Q: The target is ribosome-binding factor A from Fibrobacterota: MSRRTDRLDEQFREEISKLLQKGLKDPRVSSLTSITRVEITDDLSYAKIMVSVMGSDKEKRDTLIGLKNSAGFIRTVLGKALKIRKIPEMNFVLDENLEHAMHIESILADLKQKGEL

The starting antibody Fv, numbered sequentially along each chain, is: VH: EVQLQQSGAELVRPGASVKLSCTASGFTISRYSIHWVKQRPEQGLEWIGRIVPKDGYTRYAPKFQDKATITADTSSNTAYLQLSSLTSEDTAVYYCTRFLSPDGDALAYWGQGTTLTVSS VL: DIQMTQTTSSLSASLGDRVTISCRASQDIDDLLNWYQQKPDGTVKLLIYYADELASGVPSRFSGSGSGTDYSLTISNLEQEDIATYFCQQDYGYPYTFGGGTKVEIK

Here is the predicted structure of the unmutated complex.
């Protein structure tokens, strides 16, 4: 992985996070959405944007739809903020690793409270 | 050295389907996008679409949305282009390509091309 | 779709000539313009990317220029090995599109 793509991963995460704090116009995007990780291909053609949404399955699905519909706007903001010649195509997905980890921590915390650890 | 090795020439009947292959060496396709380009003698070059093999994520030019299916097998380091409902308009040379990396956004690596002839 | 136009389909020049090939986009493509060389045997090689960046291994007699909608490829000192067809291509937006090509021949 080149230094350029490593730095872009962080810059994407930061800039999209700023947009979420200001709020997107699409009402389907939950206010409890965070960008957890960005993975950009070595050729800068594609970015996987992993999100965490606190809420119901419906809120999670609606948020992904809203982000997809906002992709053009997000691309424009990223182009201006990062001053890069080409913005990778973005695919927004749920961060299943974070959700799995939070579930395991909840189980472990419950076991400790019950004295079974 | 980065190389893209394409399957051999194909002669097929109208209405049939064909699947062309593109095997990479010198890099792992899961870390890149693999693109397909069509060239007819008098029509020039046309971008068909691309796949991100790690995710299976694809994008197609609208003209090819119902004609082409791009797939990949990361275990064999191979990308595929399937063309359906073949007509004489599909007679062309098909190239697989990859972008320059890490410092470029252009199609820097090209396979040798596969000639497809659709003949009744 | 962004249309790329190379109005000259064929040109002839003498060895040593300065040759310029034009390419016009149907909209501003923000310098996201690439140039390719295709030899008669079908081999395709990237020459220029980002309108004016010379690809690795490409002779310095090749150069690119332009901005907005109008771009050019220049060969400052035409050599025998430069007999080929030259294509411009935009990667500003999907679908990526190519110009119709300009064939360069030696007089």
């Amino acid at each position: 992985m080149s230094r350029r793509t490593d730095r872009l991963d962080e810059q994407f995460r930061e800039e999209i996070s700023k947009l979420l704090q200001k709020g997107l116009k699409d009402p389907r995007v939950s206010s409890l959405t965070s960008i957890t990780r960005v993975e950009i291909t070595d050729d800068l053609s594609y970015a996987k944007i992993m999100v965490s949404v606190m809420g119901s399955d419906k809120e999670k699905r609606d948020t992904l739809i809203g982000l997809k519909n906002s992709a053009g706007f997000i691309r424009t903001v990223l182009g201006k903020a990062l001053k890069i010649r080409k913005i990778p195509e973005m695919n927004f997905v749920l961060d299943e690793n974070l959700e799995h980890a939070m579930h395991i921590e909840s189980i472990l915390a419950d076991l400790k409270q019950k004295g079974e650890l | 050295e980065v190389q893209l090795q394409q399957s051999g020439a194909e002669l097929v009947r109208p209405g049939a389907s064909v699947k062309l292959s593109c095997t990479a060496s010198g890099f792992t396709i899961s870390r890149y996008s693999i693109h397909w380009v069509k060239q007819r003698p008098e029509q020039g070059l046309e971008w068909i679409g691309r796949i991100v093999p790690k995710d299976g994520y694809t994008r197609y030019a609208p003209k090819f949305q119902d004609k082409a299916t791009i797939t990949a097998d990361t275990s064999s380091n191979t990308a595929y282009l399937q063309l359906s409902s073949l007509t004489s308009e599909d007679t062309a040379v098909y190239y697989c390509t990859r972008f320059l990396s890490p410092d470029g956004d252009a199609l820097a690596y090209w396979g040798q091309g596969t000639t497809l002839t659709v003949s009744s | 779709d962004i249309q790329m136009t190379q109005t000259t389909s064929s040109l002839s020049a003498s060895l040593g000539d300065r040759v310029t090939i034009s390419c016009r986009a149907s909209q501003d493509i923000d310098d996201l313009l690439n140039w390719y060389q295709q030899k008669p045997d079908g081999t395709v090689k990237l020459l220029i990317y980002y309108a004016d960046e010379l690809a690795s291994g490409v002779p310095s007699r090749f150069s690119g220029s332009g901005s907005g909608t109008d771009y050019s490829l220049t060969i400052s000192n035409l050599e025998q090995e430069d007999i080929a067809t030259y294509f411009c291509q935009q990667d500003y937006g999907y679908p990526y599109t190519f110009g119709g090509g300009t064939k360069v021949e030696i007089k």

A: All structures and mutation effects here are inferred from computed predictions, not measured.

Q: Do heavy-chain R31Y, V52N and P102Y with light-chain Y94G weaken or strengthen predicted binding?

A: They weaken it greatly. Originally, heavy-chain Arg31 forms a salt bridge with target Asp42, Val52 packs against target Tyr46, and Pro102 grazes the target's Asp42 loop. Light-chain Tyr94 rests on target Glu89. The variant has no reliable pose, so its contacts are unknown and no single mutation can be blamed. The starting design remains the current lead.

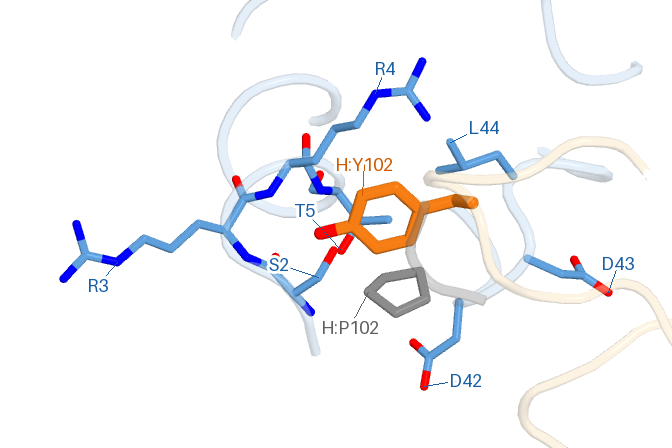
Heavy-chain P102Y is laid onto the earlier pose near target Arg4, Asp42 and Leu44, with the old side chain gray, the new one orange and target residues blue. These views use one predicted model apiece and draw its polar contacts as dashes; only those that persist from model to model count as bonds in the text.

Q: Is light-chain Y96G a predicted help, a hindrance, or neither?

A: Neither, really. Glycine gives up this CDR-L3 tyrosine's hydrogen bond to target Lys86, and light-chain Tyr94 stops packing on target Glu89. Both contacts seem dispensable, but the mutation is not kept.

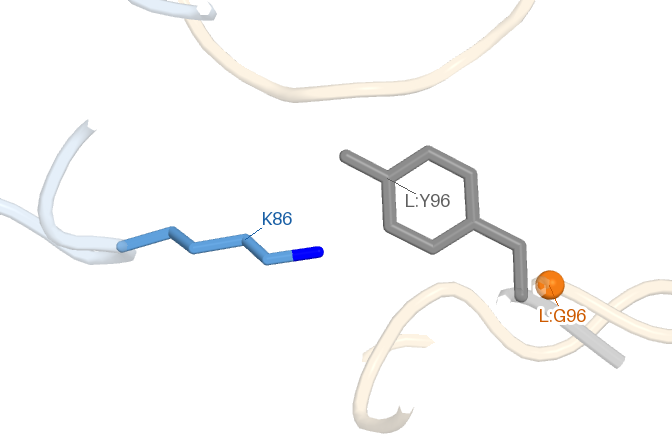
Light-chain Y96G is shown with target Lys86.

Q: Are heavy-chain S101R and D105Y likely to hurt the interaction?

A: No, it probably stays about the same. In CDR-H3, Arg101 keeps serine's hydrogen bond to the target's Asp42 backbone, and Tyr105 lies against target Lys86 as aspartate did. Heavy-chain Ser33 gains a hydrogen bond to target Asp43, and light-chain Asp91 a salt bridge to Lys86, yet the current lead stands.

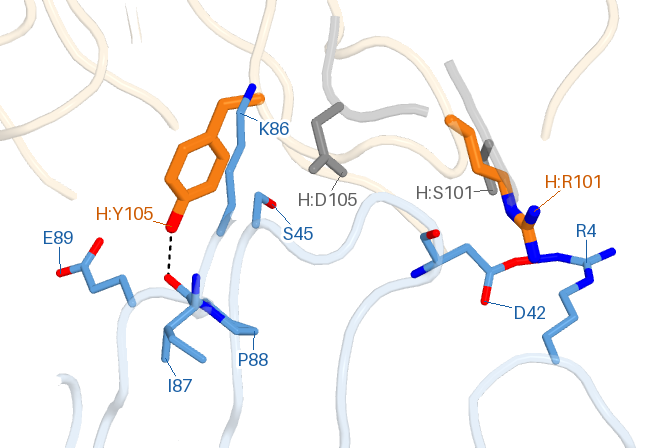
Heavy-chain D105Y and S101R are shown with target residues including Asp42 and Lys86.

Q: Does heavy-chain D105E sacrifice predicted binding strength?

A: No, strength improves. Aspartate only packed against target Lys86, whereas glutamate, one carbon longer, reaches target Arg85 and forms a salt bridge. The same Ser33 and Asp91 bonds appear as in the previous variant, so the Arg85 pairing is the likelier source of the gain. This becomes the current lead.

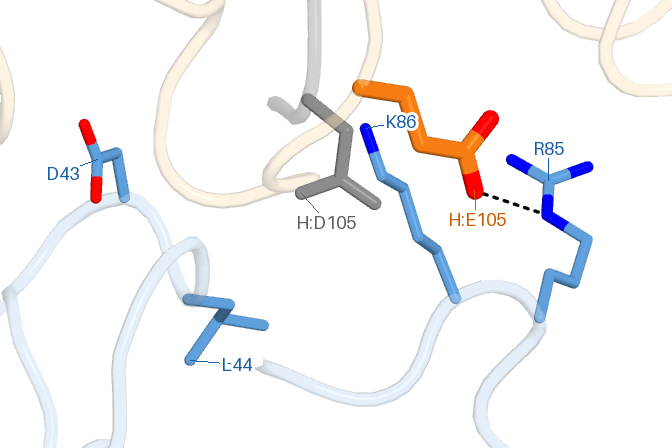
Heavy-chain D105E is shown with target Asp43, Leu44, Arg85 and Lys86.

Q: Consider heavy-chain S33T and E105Y. Do they raise, lower, or preserve predicted binding?

A: They raise it. In CDR-H1, Thr33 keeps serine's hydrogen bonds to target Asp43 and Ser45 and adds packing on Asp43, plausibly through its extra methyl group. Tyr105 trades the Arg85 salt bridge for packing on target Lys86 and a hydrogen bond to its backbone. Light-chain Asp91 also gains a hydrogen bond to Lys86. The credit cannot be divided, and both mutations enter the current lead.

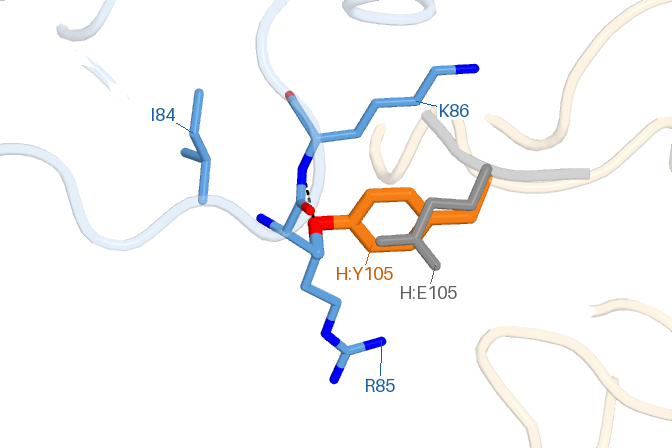
Heavy-chain E105Y is shown with target Ile84, Arg85 and Lys86.

Q: Is predicted binding lower or higher after heavy-chain V52S and S101L with light-chain L32E and Y50Q?

A: Lower, so they are dropped. Heavy-chain Ser52 still touches target Tyr46, and light-chain Gln50 still touches target Arg85. Light-chain Glu32 gains a salt bridge to Arg85, but light-chain Glu53 loses its own, so one pairing may simply replace another. Heavy-chain Leu101 and Tyr105 also lack the former hydrogen bonds to the target backbone at Asp42 and Lys86.

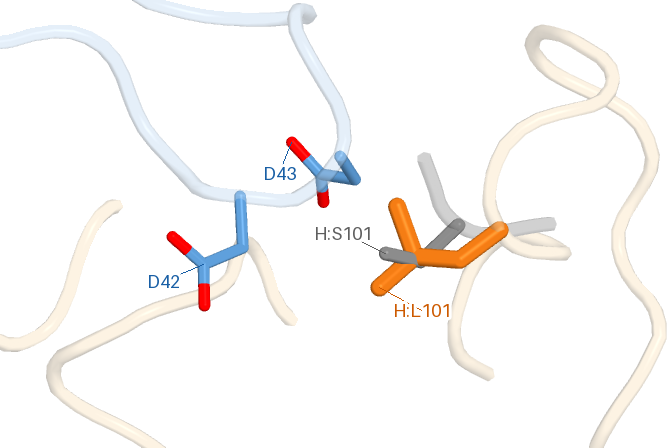
Heavy-chain S101L is shown with target Asp42 and Asp43.

Q: Does heavy-chain G104K weaken or strengthen modelled binding?

A: It weakens it greatly and is not kept. Lysine, like glycine, only brushes target Asp43, while heavy-chain Asp103 gains packing on target Leu44. These contacts do not explain the drop. Perhaps this particular CDR-H3 sequence needs glycine's backbone freedom.

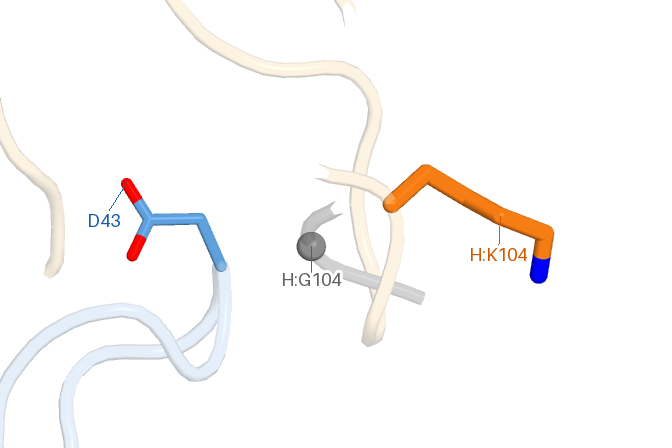
Heavy-chain G104K is shown with target Asp43.

Q: What is the predicted verdict on heavy-chain F99L: help, hindrance, or neither?

A: Neither. Phenylalanine packs against target Asp43 and Ser45, and the smaller leucine keeps only the Asp43 contact. That apparently suffices, though the current lead retains phenylalanine.

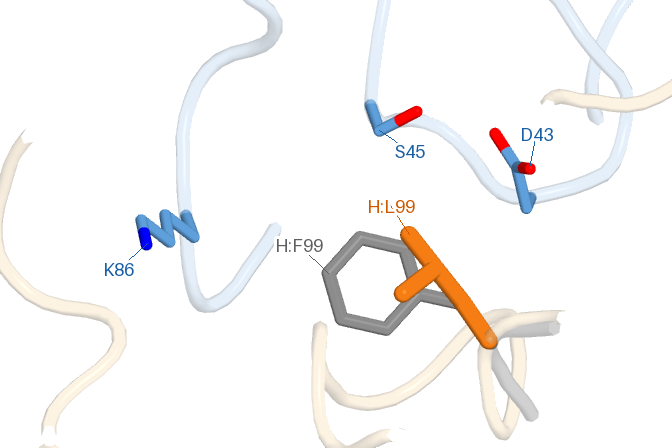
Heavy-chain F99L is shown with target Asp43, Ser45 and Lys86.

Q: Are heavy-chain Y32N and T33N with light-chain Y50D and E53T likely to hurt the interaction?

A: Yes, they likely hurt it badly. Heavy-chain Asn33 preserves threonine's contacts, but Asn32 scarcely reaches target Asp42 and Asp43, which the tyrosine ring covered. The light-chain mutations remove both packing and a salt bridge at target Arg85, and even Asp50 finds no stable partner despite its suitable charge. Loosening two patches at once may explain the loss. None is kept.

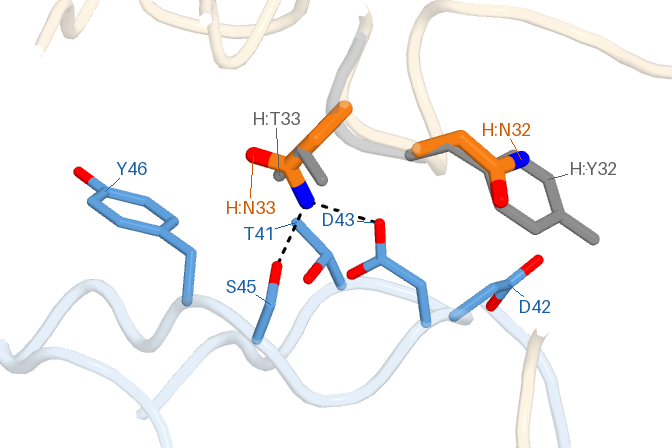
Heavy-chain T33N and Y32N are shown with target Asp42, Asp43 and Ser45.

Q: Do heavy-chain R31S and Y32W sacrifice predicted strength?

A: Yes, strength is sacrificed, and the current lead stays. Trp32 covers target Asp42 and Asp43 as tyrosine did. Ser31 keeps the backbone hydrogen bond to Asp42 but loses arginine's salt bridge and packing, and heavy-chain Ser101 loses its bond to Asp42 too. A looser hold on that aspartate is a plausible cause, though neither mutation is isolated.

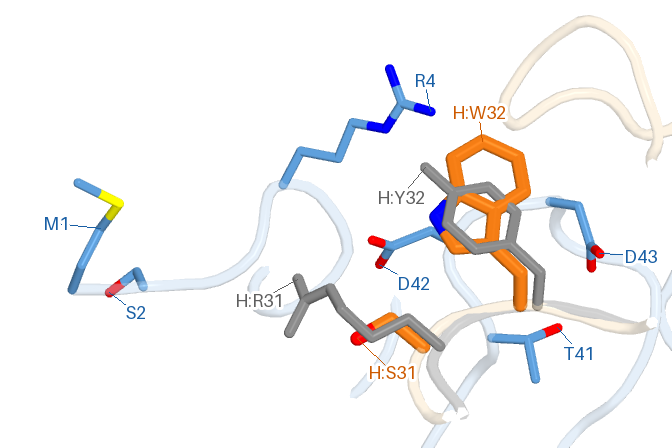
Heavy-chain R31S and Y32W are shown with target Met1, Asp42 and Asp43.

Q: Consider heavy-chain S101T, P102T, G104S and Y105R. Do they raise, lower, or preserve modelled binding?

A: They roughly preserve it. Thr101 loses the hydrogen bond to target Asp42, Thr102 loses proline's packing on target Arg4, and Ser104 makes no lasting contact. Arg105 bonds to the target backbone at Leu44 and Ile87 but sits near the like-charged Lys86. Heavy-chain Asp103 gains contacts with target Leu44, Ile84 and Arg85. Gains and losses seem to cancel, and the current lead is unchanged.

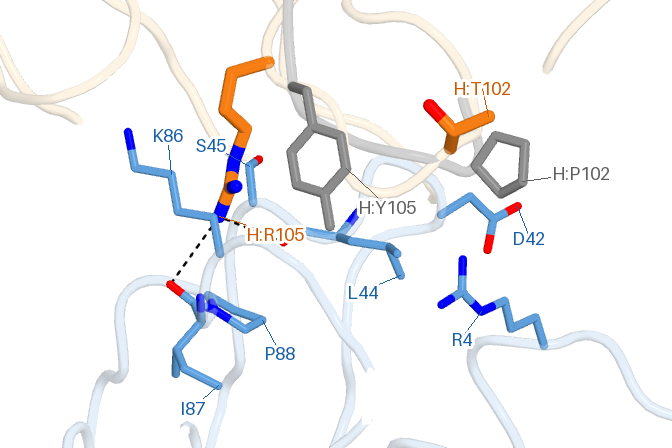
Heavy-chain Y105R and P102T are shown with target Arg4, Leu44, Lys86 and Ile87.

Q: Is predicted binding lower or higher after heavy-chain S101D, P102G and G104K with light-chain L32N?

A: Higher, and all four enter the current lead. Asp101 loses serine's hydrogen bond to target Asp42, but Gly102 makes a backbone-to-backbone bond there, using an amide hydrogen that proline lacks. Heavy-chain Asp103 now packs on target Leu44 and bonds to the Arg85 backbone, while Tyr105 loses its bond to the Lys86 backbone. Light-chain Asn32 packs on and hydrogen-bonds to target Lys86, which leucine hardly reached.

Lys104, so costly alone, only skims Arg85 and Lys86. Gly102 may restore the flexibility needed to accommodate it, but no mutation can be credited separately.

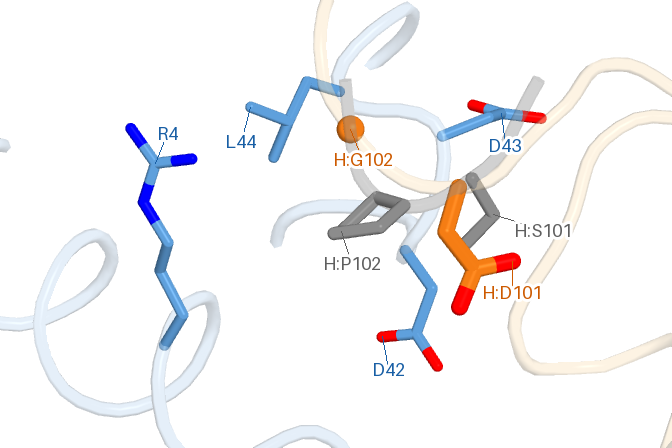
Heavy-chain P102G and S101D are shown with target Arg4, Asp42, Asp43 and Leu44.

Q: In this background, does heavy-chain F99L weaken or strengthen predicted binding?

A: Neither; it's steady. Leucine again keeps the packing on target Asp43 and loses Ser45, suggesting that the ring is optional in both loop sequences. Phenylalanine stays.

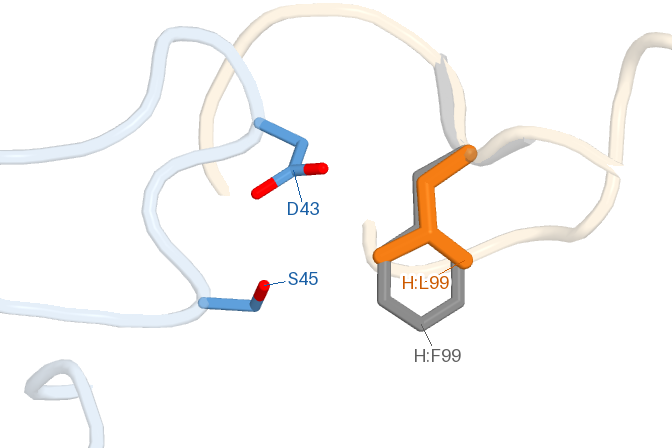
Heavy-chain F99L is shown with target Asp43 and Ser45.

Q: Are heavy-chain Y57G and light-chain N32D a predicted help, a hindrance, or neither?

A: Neither, really, and they are not kept. Gly57 gives up the CDR-H2 tyrosine's packing on target Tyr46 and Asn91 and its hydrogen bond to Glu89. Light-chain Asp32 turns the hydrogen bond with target Lys86 into a salt bridge, and light-chain Tyr94 gains a bond to Glu89. These gains may offset the loss, or Tyr57 may matter little.

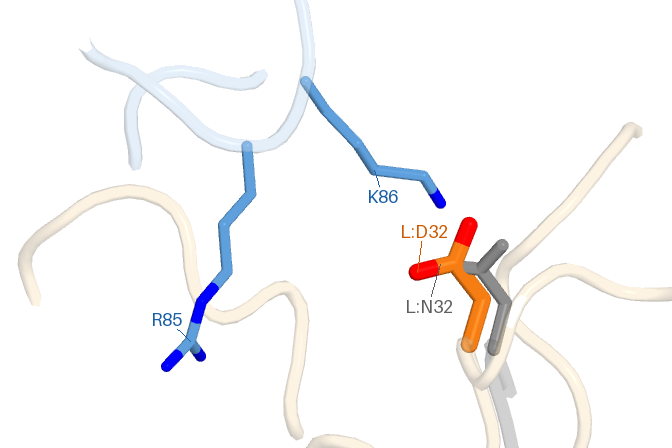
Light-chain N32D is shown with target Arg85 and Lys86.

Q: Is light-chain Y94F likely to hurt the interaction?

A: No, it probably stays the same. Either ring only grazes target Glu89, so removing the hydroxyl appears to cost little. Tyrosine stays.

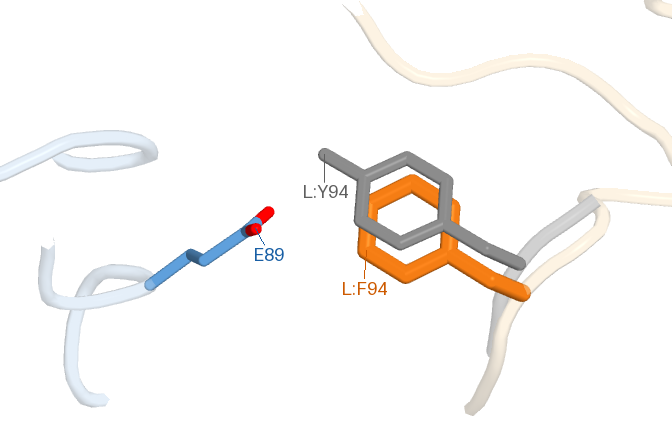
Light-chain Y94F is shown with target Glu89.

Q: Does heavy-chain D101Y sacrifice predicted strength?

A: No, strength is about preserved. Tyrosine packs on target Ser2 and Asp42, where aspartate made little contact, and heavy-chain Asp103 gains a salt bridge to target Arg4. The added contacts bring no clear benefit, so the current lead stands.

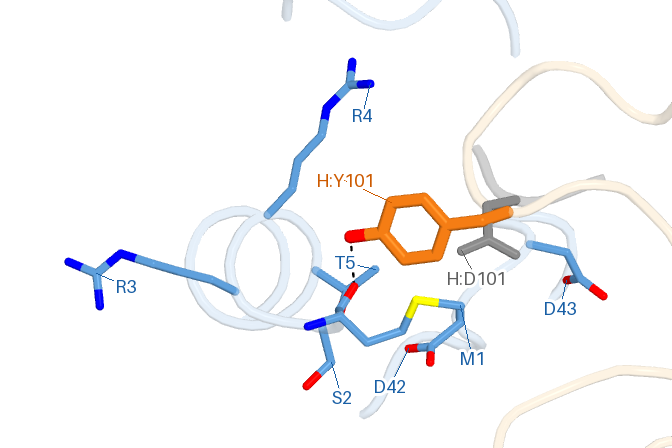
Heavy-chain D101Y is shown with target Ser2, Arg4 and Asp42.

Q: Which design is best overall?

A: The one carrying heavy-chain S33T, S101D, P102G, G104K and D105Y with light-chain L32N. It is predicted to bind far better than the start, with a confidently modelled interface: VH: EVQLQQSGAELVRPGASVKLSCTASGFTISRYTIHWVKQRPEQGLEWIGRIVPKDGYTRYAPKFQDKATITADTSSNTAYLQLSSLTSEDTAVYYCTRFLDGDKYALAYWGQGTTLTVSS VL: DIQMTQTTSSLSASLGDRVTISCRASQDIDDNLNWYQQKPDGTVKLLIYYADELASGVPSRFSGSGSGTDYSLTISNLEQEDIATYFCQQDYGYPYTFGGGTKVEIK

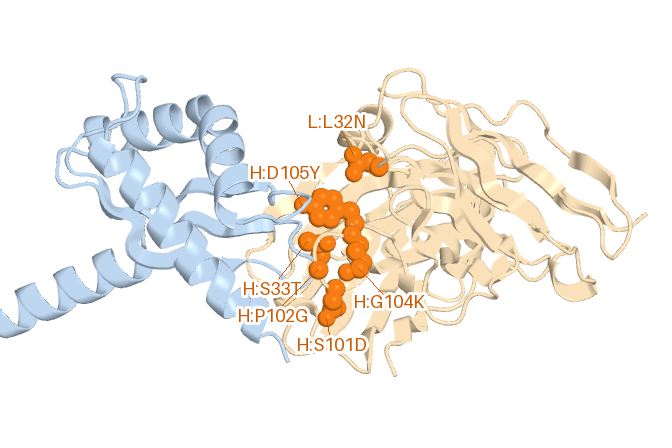
The final complex shows the target in pale blue and the binder in pale orange, with side chains that differ from the start as orange spheres.

Q: What does this target want from a binder?

A: The predictions favor a hold on two target loops. At the acidic Asp42 to Ser45 loop, they favor heavy-chain Arg31 for a salt bridge, an aromatic ring at 32, threonine's hydrogen bonds at 33, and a free backbone amide at 102.

At the basic Arg85 and Lys86, they favor polar or acidic partners, such as asparagine or aspartate at light-chain 32 and aspartate at light-chain 91 and heavy-chain 103, with packing from heavy-chain Tyr105 and light-chain Tyr50. Heavy-chain Arg50, Arg59 and Lys54 complement target Glu89 and Glu39, though none of the three is varied.

Heavy-chain 99 and 101 and light-chain 94 and 96 appear tolerant of the substitutions that leave predicted binding steady. The predictions disfavor stripping contacts from Asp42 and Arg85, and placing lysine at heavy-chain 104 without accompanying changes.